Designing a nanobody against a PIN family toxin

The target is a putative toxin-antitoxin system toxin component, PIN family, from Persicitalea jodogahamensis.

Target sequence: MVIILDTNVLLSALFFKSGLSAAVLNYAILGNEPITSEWLLTEFHTKLNSPAFRKKNRNYHFDEETISRITDFTRHAFKLLTPDNPLPTLCRDPDDNNVLQLAEYGQAHYLITGDKDLLILKNFGSCQIVSPRSFAQLVGIIQ

Starting nanobody, numbered sequentially along its chain: EVQLVESGGGLVQAGGSLRLSCVASGITLSDTGLAWYRQPPGNERDWVATIFREITFYADSVKGRFTVSRDNAKNTLYLQMNSLEPEDTATYYCWDFGSGIWGQGTLVTVSS

Predicted starting complex, target first:
Amino acid sequence: MVIILDTNVLLSALFFKSGLSAAVLNYAILGNEPITSEWLLTEFHTKLNSPAFRKKNRNYHFDEETISRITDFTRHAFKLLTPDNPLPTLCRDPDDNNVLQLAEYGQAHYLITGDKDLLILKNFGSCQIVSPRSFAQLVGIIQ
Amino acid sequence: EVQLVESGGGLVQAGGSLRLSCVASGITLSDTGLAWYRQPPGNERDWVATIFREITFYADSVKGRFTVSRDNAKNTLYLQMNSLEPEDTATYYCWDFGSGIWGQGTLVTVSS
């Protein structure tokens, strides 16, 4: 399956002690085709560098080199696409519309997000918009 | 003081296997993300694989041939390398995301 993890799901899987997001990410990588874009990688890099994220993860020493290394392995672990389709205008947050652009361009089967503004859509074309918990139930990671 | 020490490198024929180890002190490996990088002769360090908790990531060039794992009781990171190719020739480093510390490296040479 072609799968998108939004930035917050990816951050939760890598750095928060939530086994659910971690299991979802592992499922996406080992048996599926996780996709990303330069826009999504830039958002990930920006959030890693944010004061709010550093405050929450004080046991990590996130200098610029470390943030770049984390971003680089993410760039290599996912299939990088360069969307050239029109940007959707369904969401008030422009960042959410960029994720929908990737979903359409990449013909994603799933967009995995905790964002309620995206989840309320339920789908975008053939792409299903699901929470990490709903996805984990669907694919049999949890009951 | 955080220290990372790689071992297990050497000379191997193409198609062969090696297992690298990275022993950590001054950190607890279960609490951090860890990666393997490699530096081919005359080139920059390239990302190889990452482990964070139960999650593993691999560069496309090594998927299906290399396996990263961790033994928390021994505070040790492993890289199992199978079906080695001459292009895998490099100095291999472990990297700790939390401290930003590199190991000293272990040389792997794959001859044709």

The structures and binding effects described here may be plausible, but all are computed, not measured.

1. The starting nanobody has no reliable docking position, so what happens with alanine in place of Ile55, in its CDR2 loop? Predicted binding is improved, and this variant becomes the running best. Ala55 rests against the target's helical residues Ile29 and Leu30, where a methyl group probably fits more easily than a branched side chain.

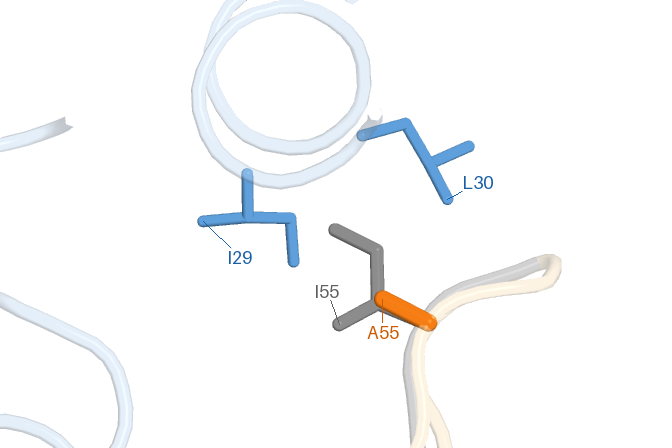
Alanine (new, orange) in place of Ile55 (old, gray, overlaid on the new pose), with target Ile29 and Leu30 (blue). Dashes in these pictures mark polar contacts in a single prediction; the discussion ignores those that don't recur across predictions.

2. What about threonine in place of neighboring Glu54, which touches target Leu30? Predicted affinity falls, and glutamate stays. The variant has no dependable pose, so there are no contacts to explain why.

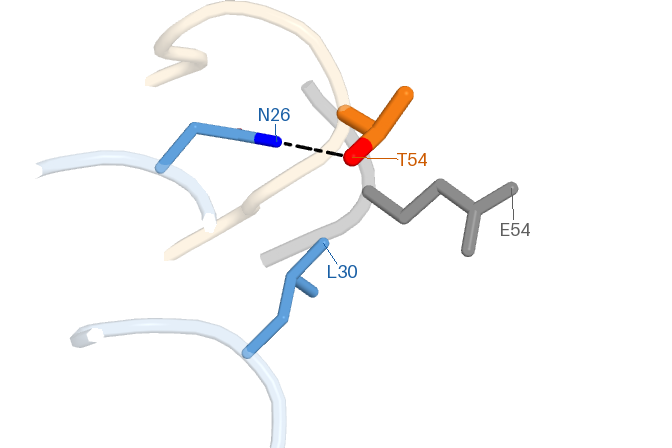
Threonine in place of Glu54, with target Asn26 and Leu30.

3. Binder Thr50 touches target Phe73, while Ala55 meets target Ile29 and Leu30. What follows from phenylalanine in place of Thr50 and isoleucine in place of Ala55? The pair is computed to be unfavorable and is dropped. Docking becomes uncertain again, perhaps because one or both larger side chains crowd the interface.

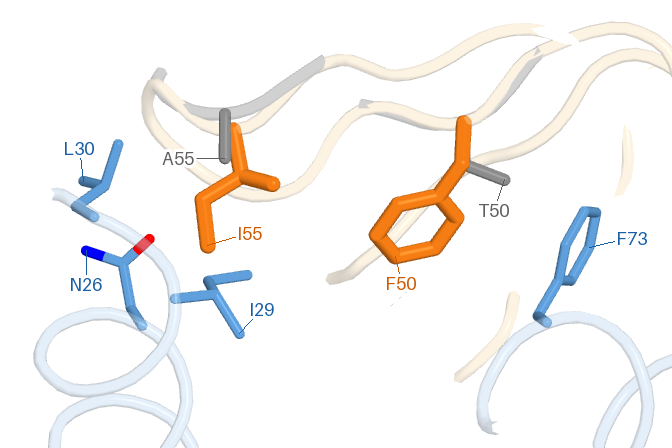
Phenylalanine in place of Thr50 and isoleucine in place of Ala55, overlaid on the earlier pose, with target Ile29, Leu30 and Phe73.

4. Gly33 in CDR1 has no lasting contact, and Gly98 in CDR3 only grazes target Tyr60. How does the binder fare with isoleucine in place of Gly33 and valine in place of Gly98? Predicted affinity rises, and both are kept. Ile33 meets target Phe73 and Val98 settles against Tyr60, although binder Arg45 loses a backbone hydrogen bond to target Arg69. Added nonpolar packing at either site could explain the gain.

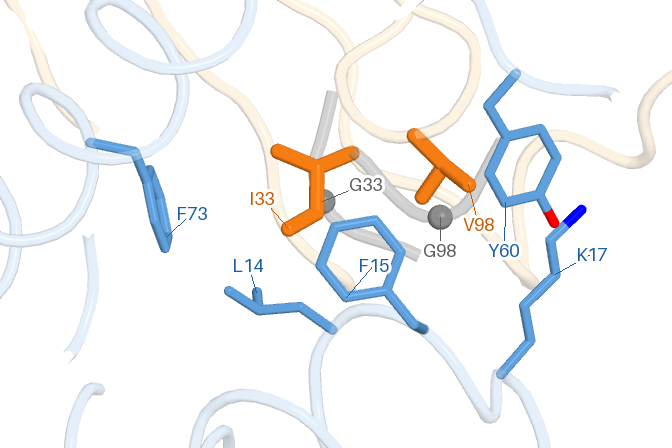
Isoleucine in place of Gly33 and valine in place of Gly98, with target Tyr60 and Phe73.

5. In CDR3, Phe97 lies against target Leu14, Ile70 and Phe73, and Val98 against target Tyr60. What comes of leucine in place of Phe97 and histidine in place of Val98? This is a better predicted binder and the new running best. Leu97 contacts target Leu14, Phe15 and Ile70, while His98 stays on Tyr60. The binder's framework gains hydrogen bonds, from Tyr37 to target Arg69 and Asp72 and from Trp102 to target Glu65, which may outweigh some lost CDR2 packing.

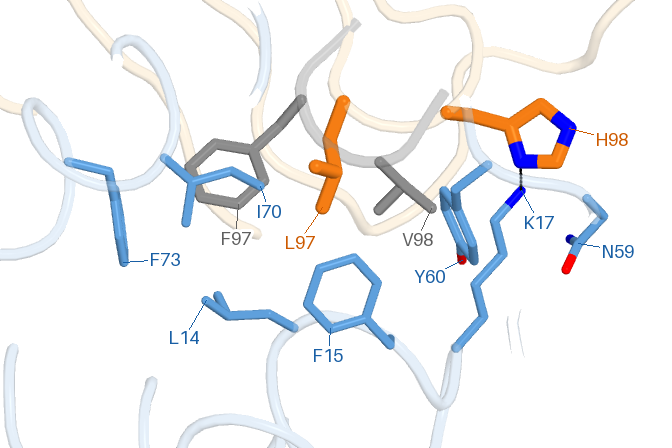
Leucine in place of Phe97 and histidine in place of Val98, with target Leu14, Phe15, Tyr60 and Ile70.

6. Binder Glu54 now makes a backbone hydrogen bond to target Asn26. What does threonine in place of Glu54 do in this setting? Predicted binding is greatly improved, and threonine is carried forward. It keeps the backbone bond and adds a side-chain hydrogen bond to Asn26, while binder Thr32 and Phe52 gain contact with target Leu14. The same replacement was unfavorable earlier, which suggests that its short hydroxyl side chain helps only once the loop is suitably seated.

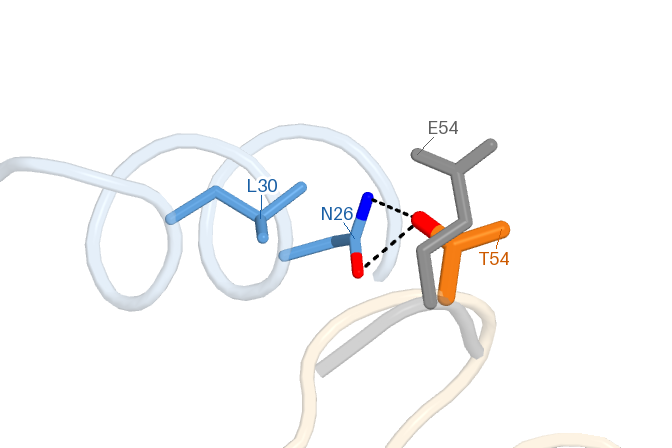
Threonine in place of Glu54, with target Asn26 and Leu30.

7. Arg53 in CDR2 lies along target Ala22, Ala23 and Asn26. How does glutamine in place of Arg53 compare? Predicted affinity is lower, so arginine remains. Glutamine hydrogen-bonds to Asn26 but no longer reaches Ala23, and binder Tyr37 loses packing against target Asp72. The new bond apparently does not repay those losses.

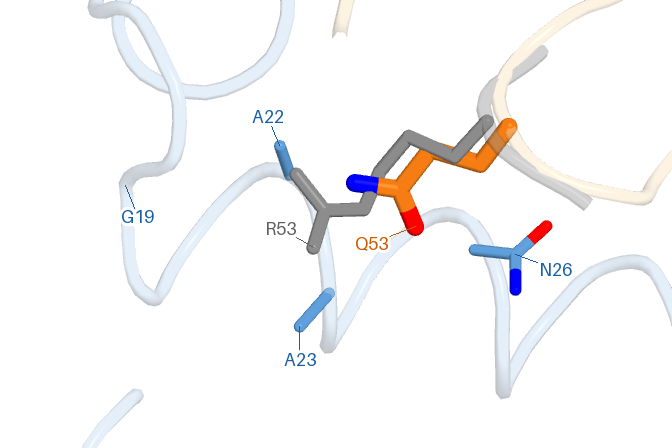
Glutamine in place of Arg53, with target Ala22, Ala23 and Asn26.

8. And proline in place of Thr54, whose backbone and side chain both bond to target Asn26? Predicted affinity falls sharply, and threonine is retained. Proline touches target Leu30, but the bonds to Asn26 disappear. It has neither a backbone NH nor a hydroxyl, which likely accounts for much of the cost.

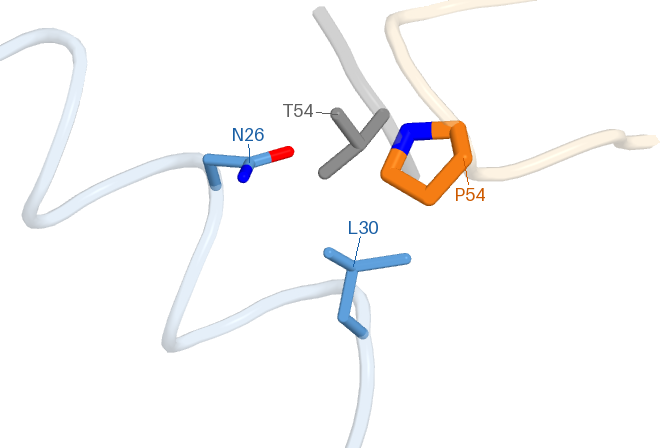
Proline in place of Thr54, with target Asn26 and Leu30.

9. Binder Phe52 nestles among target Leu14, Ala22, Leu25, Asn26 and Phe73, beside Arg53 on the target's Ala22 to Asn26 stretch. What results from leucine in place of Phe52 and glutamate in place of Arg53? The variant is a far poorer predicted binder and is set aside. Leu52 keeps only Leu25, and Glu53 only Asn26. Thinner packing is a likely cause, though the charge reversal may also matter.

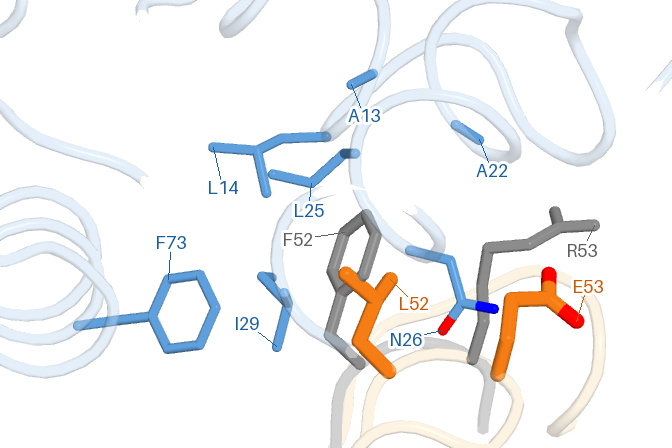
Leucine in place of Phe52 and glutamate in place of Arg53, with target Leu14, Leu25, Asn26 and Phe73.

10. What if serine in place of Thr32, which touches target Leu14, accompanies glutamine in place of Arg53, which touches target Ala22, Ala23 and Asn26? Predicted binding is greatly reduced, and neither is kept. Ser32 has no stable contact, Gln53 touches only Asn26, and binder Tyr37 loses its hydrogen bonds. Since glutamine alone costs less, threonine's methyl group probably contributes.

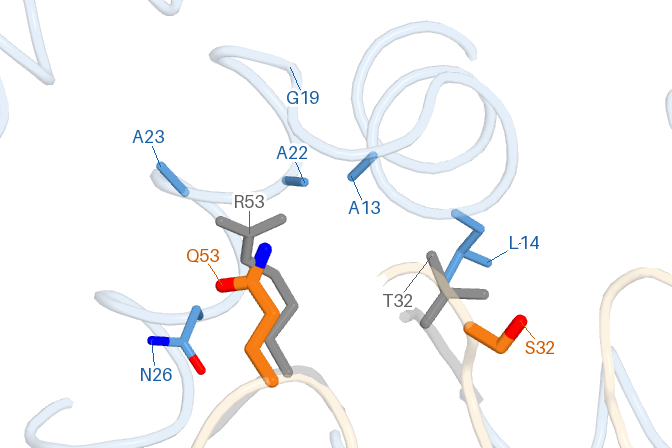
Serine in place of Thr32 and glutamine in place of Arg53, with target Leu14, Ala22, Ala23 and Asn26.

11. Binder Phe52 spans the target patch around Leu14, Leu25 and Phe73, whereas Gly100 in CDR3 just brushes target Thr66. What about valine in place of Phe52 with leucine in place of Gly100? Predicted affinity is much lower, and the running best stands. The pose shifts, leaving Val52 on target Ile29 and Phe73, and Leu100 on target Tyr60, His61 and Thr66. The new CDR3 contacts seem unable to offset the missing ring and CDR1's lost hold on Leu14.

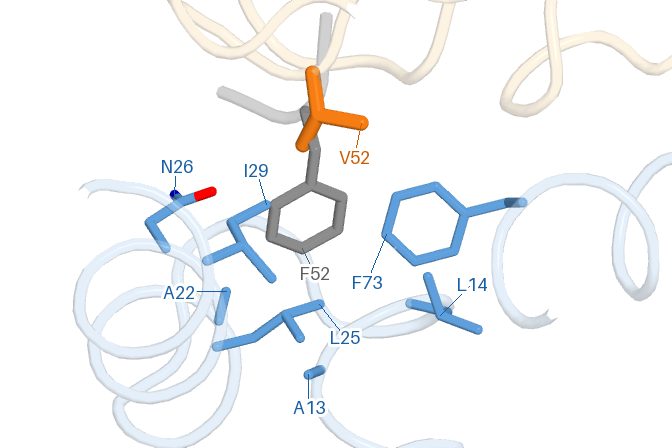
Valine in place of Phe52, with target Leu14, Leu25, Ile29 and Phe73.

12. Ser30 in CDR1 makes no consistent contact with the target. What is the effect of glutamate in place of Ser30? It is computed to be strongly unfavorable and is discarded. Glu30 finds no partner either, yet binder Thr32 parts from target Leu14 and binder Tyr37 from target Asp72. The local contacts do not explain this.

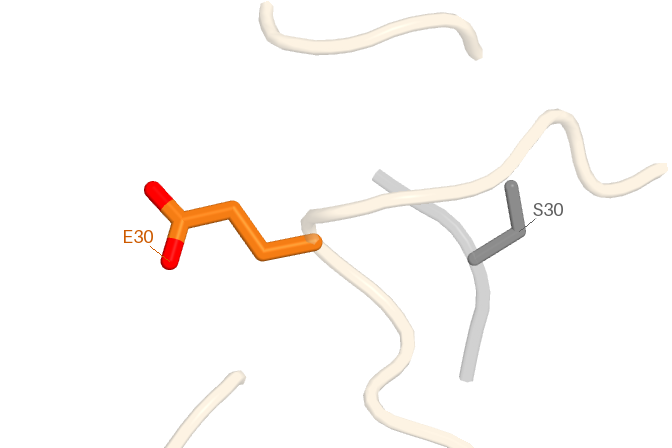
Glutamate in place of Ser30, with the old binder overlaid on the new pose and no target residue close enough to draw.

13. Also in CDR1, Leu29 has no regular target partner, while Thr32 touches target Leu14. Where do isoleucine in place of Leu29 and serine in place of Thr32 lead? Predicted affinity falls steeply, so both are left behind. Neither new residue holds a contact, and binder Phe52 also leaves Leu14. The missing methyl is again a suspect, though Ile29 could reshape the loop.

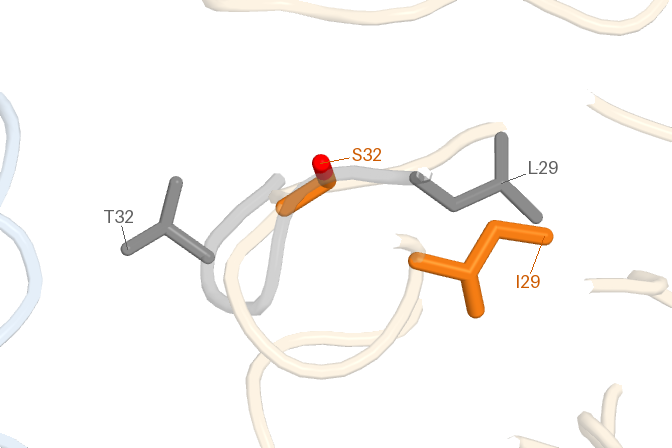
Isoleucine in place of Leu29 and serine in place of Thr32, with the old binder overlaid on the new pose and no target residue close enough to draw.

14. Binder Phe52 touches target Leu14, Ala22, Leu25, Asn26 and Phe73, and binder Phe57 touches target Ile29, Phe73, His76 and Ala77. What happens with tyrosine in place of Phe52 and leucine in place of Phe57? Predicted affinity is higher, giving a new running best. Tyr52 trades Leu14 for Ile29 and hydrogen-bonds to the backbone of target Ala13. Leu57 keeps its predecessor's partners except His76, and binder Ile33 gains target Ile70. The hydroxyl plausibly anchors the ring, but neither replacement is tested alone.

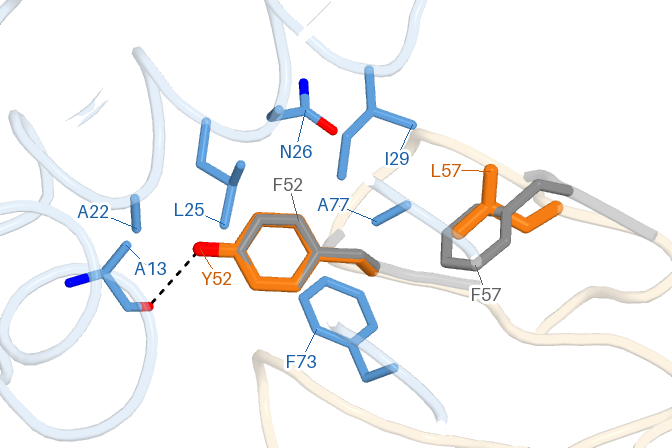
Tyrosine in place of Phe52 and leucine in place of Phe57, with target Ala13, Ile29, Phe73 and Ala77.

15. How about tyrosine in place of Leu57, which sits against target Ile29, Phe73 and Ala77? Predicted binding is markedly reduced, and leucine stays. Tyr57 touches target His76 and Ala77 but gives up Ile29 and Phe73. Phenylalanine reaches both, so the trouble may be the hydroxyl more than the ring.

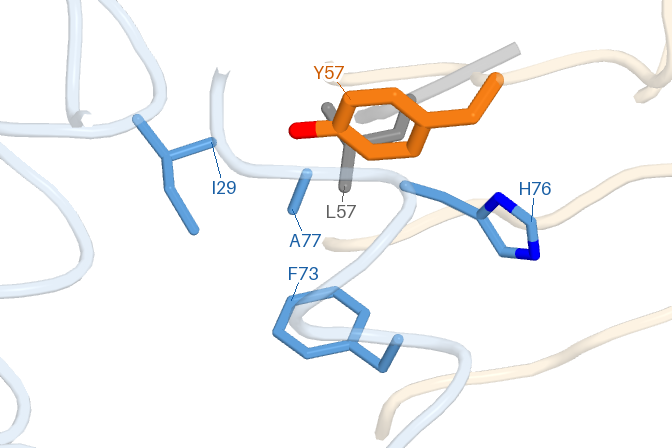
Tyrosine in place of Leu57, with target Ile29, Phe73, His76 and Ala77.

16. Binder Tyr52 bonds to target Ala13 amid broad packing, and Gly100 skims target Thr66. What do valine in place of Tyr52 and tyrosine in place of Gly100 bring? They make a much poorer predicted binder, which is not kept. Val52 reaches only target Asn26 and Phe73, and Tyr100 meets target His61, while binder Trp95 leaves Thr66. An underfilled site at 52, bulk at 100, or both may be responsible.

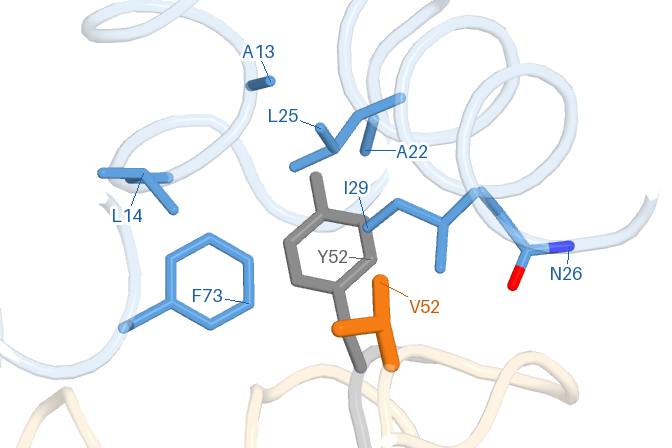
Valine in place of Tyr52, with target Ala13, Leu25, Asn26 and Phe73.

17. Binder Thr50 contacts target Phe73, and Arg53 now contacts target Ala22 and Asn26. What of leucine in place of Thr50 and isoleucine in place of Arg53? Predicted binding is reduced, and the running best holds. Both positions keep their partners, though binder Ile33 loses target Ile70. The contacts say little more about the cause.

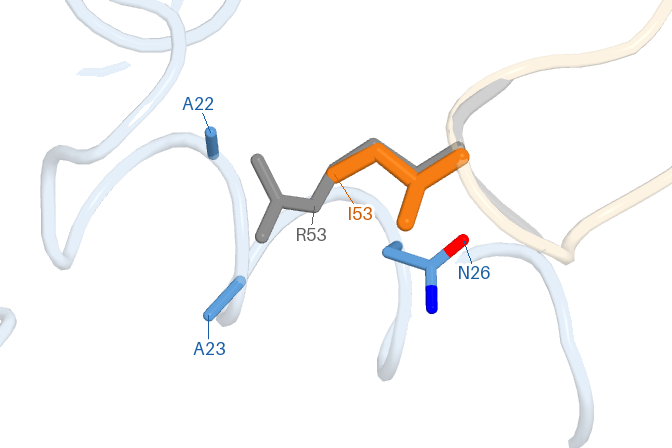
Isoleucine in place of Arg53, with target Ala22, Ala23 and Asn26.

18. Binder Tyr52 engages target Ala13, Ala22, Leu25, Asn26, Ile29 and Phe73. What does isoleucine in place of Tyr52 do by itself? Predicted affinity is far lower, and tyrosine remains. Ile52 touches only Phe73, and binder Tyr37 loses its bonds to target Arg69 and Asp72. Hydrophobicity alone seems insufficient here without the reach of a ring.

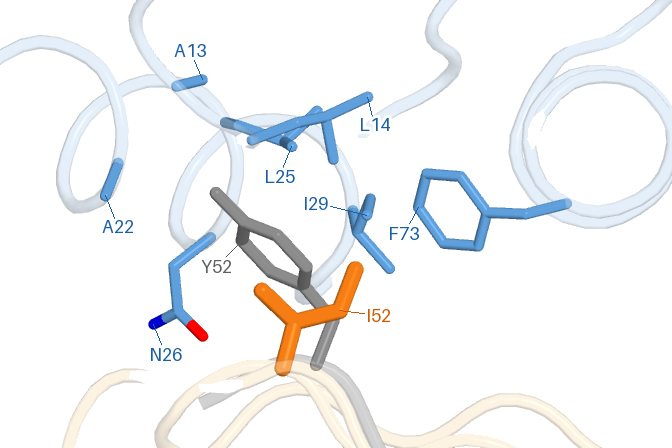
Isoleucine in place of Tyr52, with target Ala13, Leu25, Ile29 and Phe73.

The best design overall is variant 14, a far better predicted binder than the start, with a confidently modelled interface. It carries the replacements Ile33, Tyr52, Thr54, Ala55, Leu57, Leu97 and His98.

Final sequence: EVQLVESGGGLVQAGGSLRLSCVASGITLSDTILAWYRQPPGNERDWVATIYRTATLYADSVKGRFTVSRDNAKNTLYLQMNSLEPEDTATYYCWDLHSGIWGQGTLVTVSS

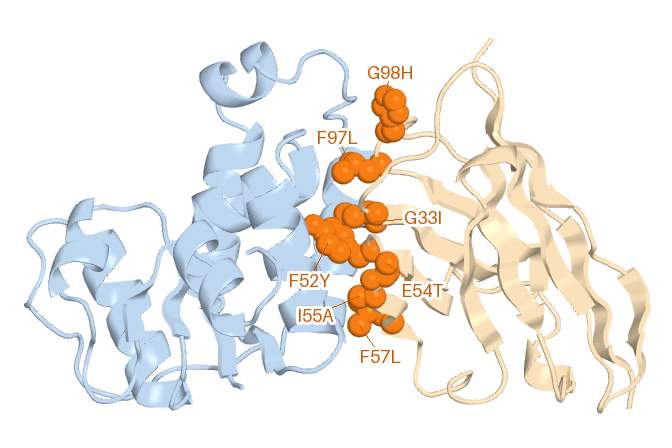
The whole final complex, with the target pale blue, the binder pale orange and side chains that differ from the start as orange spheres.

What, then, does this target want? The predictions favor nonpolar cover for its Leu14, Leu25, Ile29, Ile70 and Phe73, edged with hydrogen bonds. In the binder's CDR2, that means an aromatic ring at 52, arginine at 53, threonine at 54 bonding to target Asn26, a small residue at 55 and leucine at 57. Binder Thr32, Ile33 and Leu97 extend the packing, although Ile33, Leu57 and Leu97 each enter only as half of a pair. Framework Tyr37 and Trp102 supply hydrogen bonds to the target's charged Glu65, Arg69 and Asp72.

The predictions disfavor aliphatic residues at binder position 52, proline at 54, tyrosine at 57, glutamate at 30 and probably serine at 32. Extra contacts from positions 98 or 100 do not rescue variants that loosen the central packing or Tyr37's hydrogen bonds.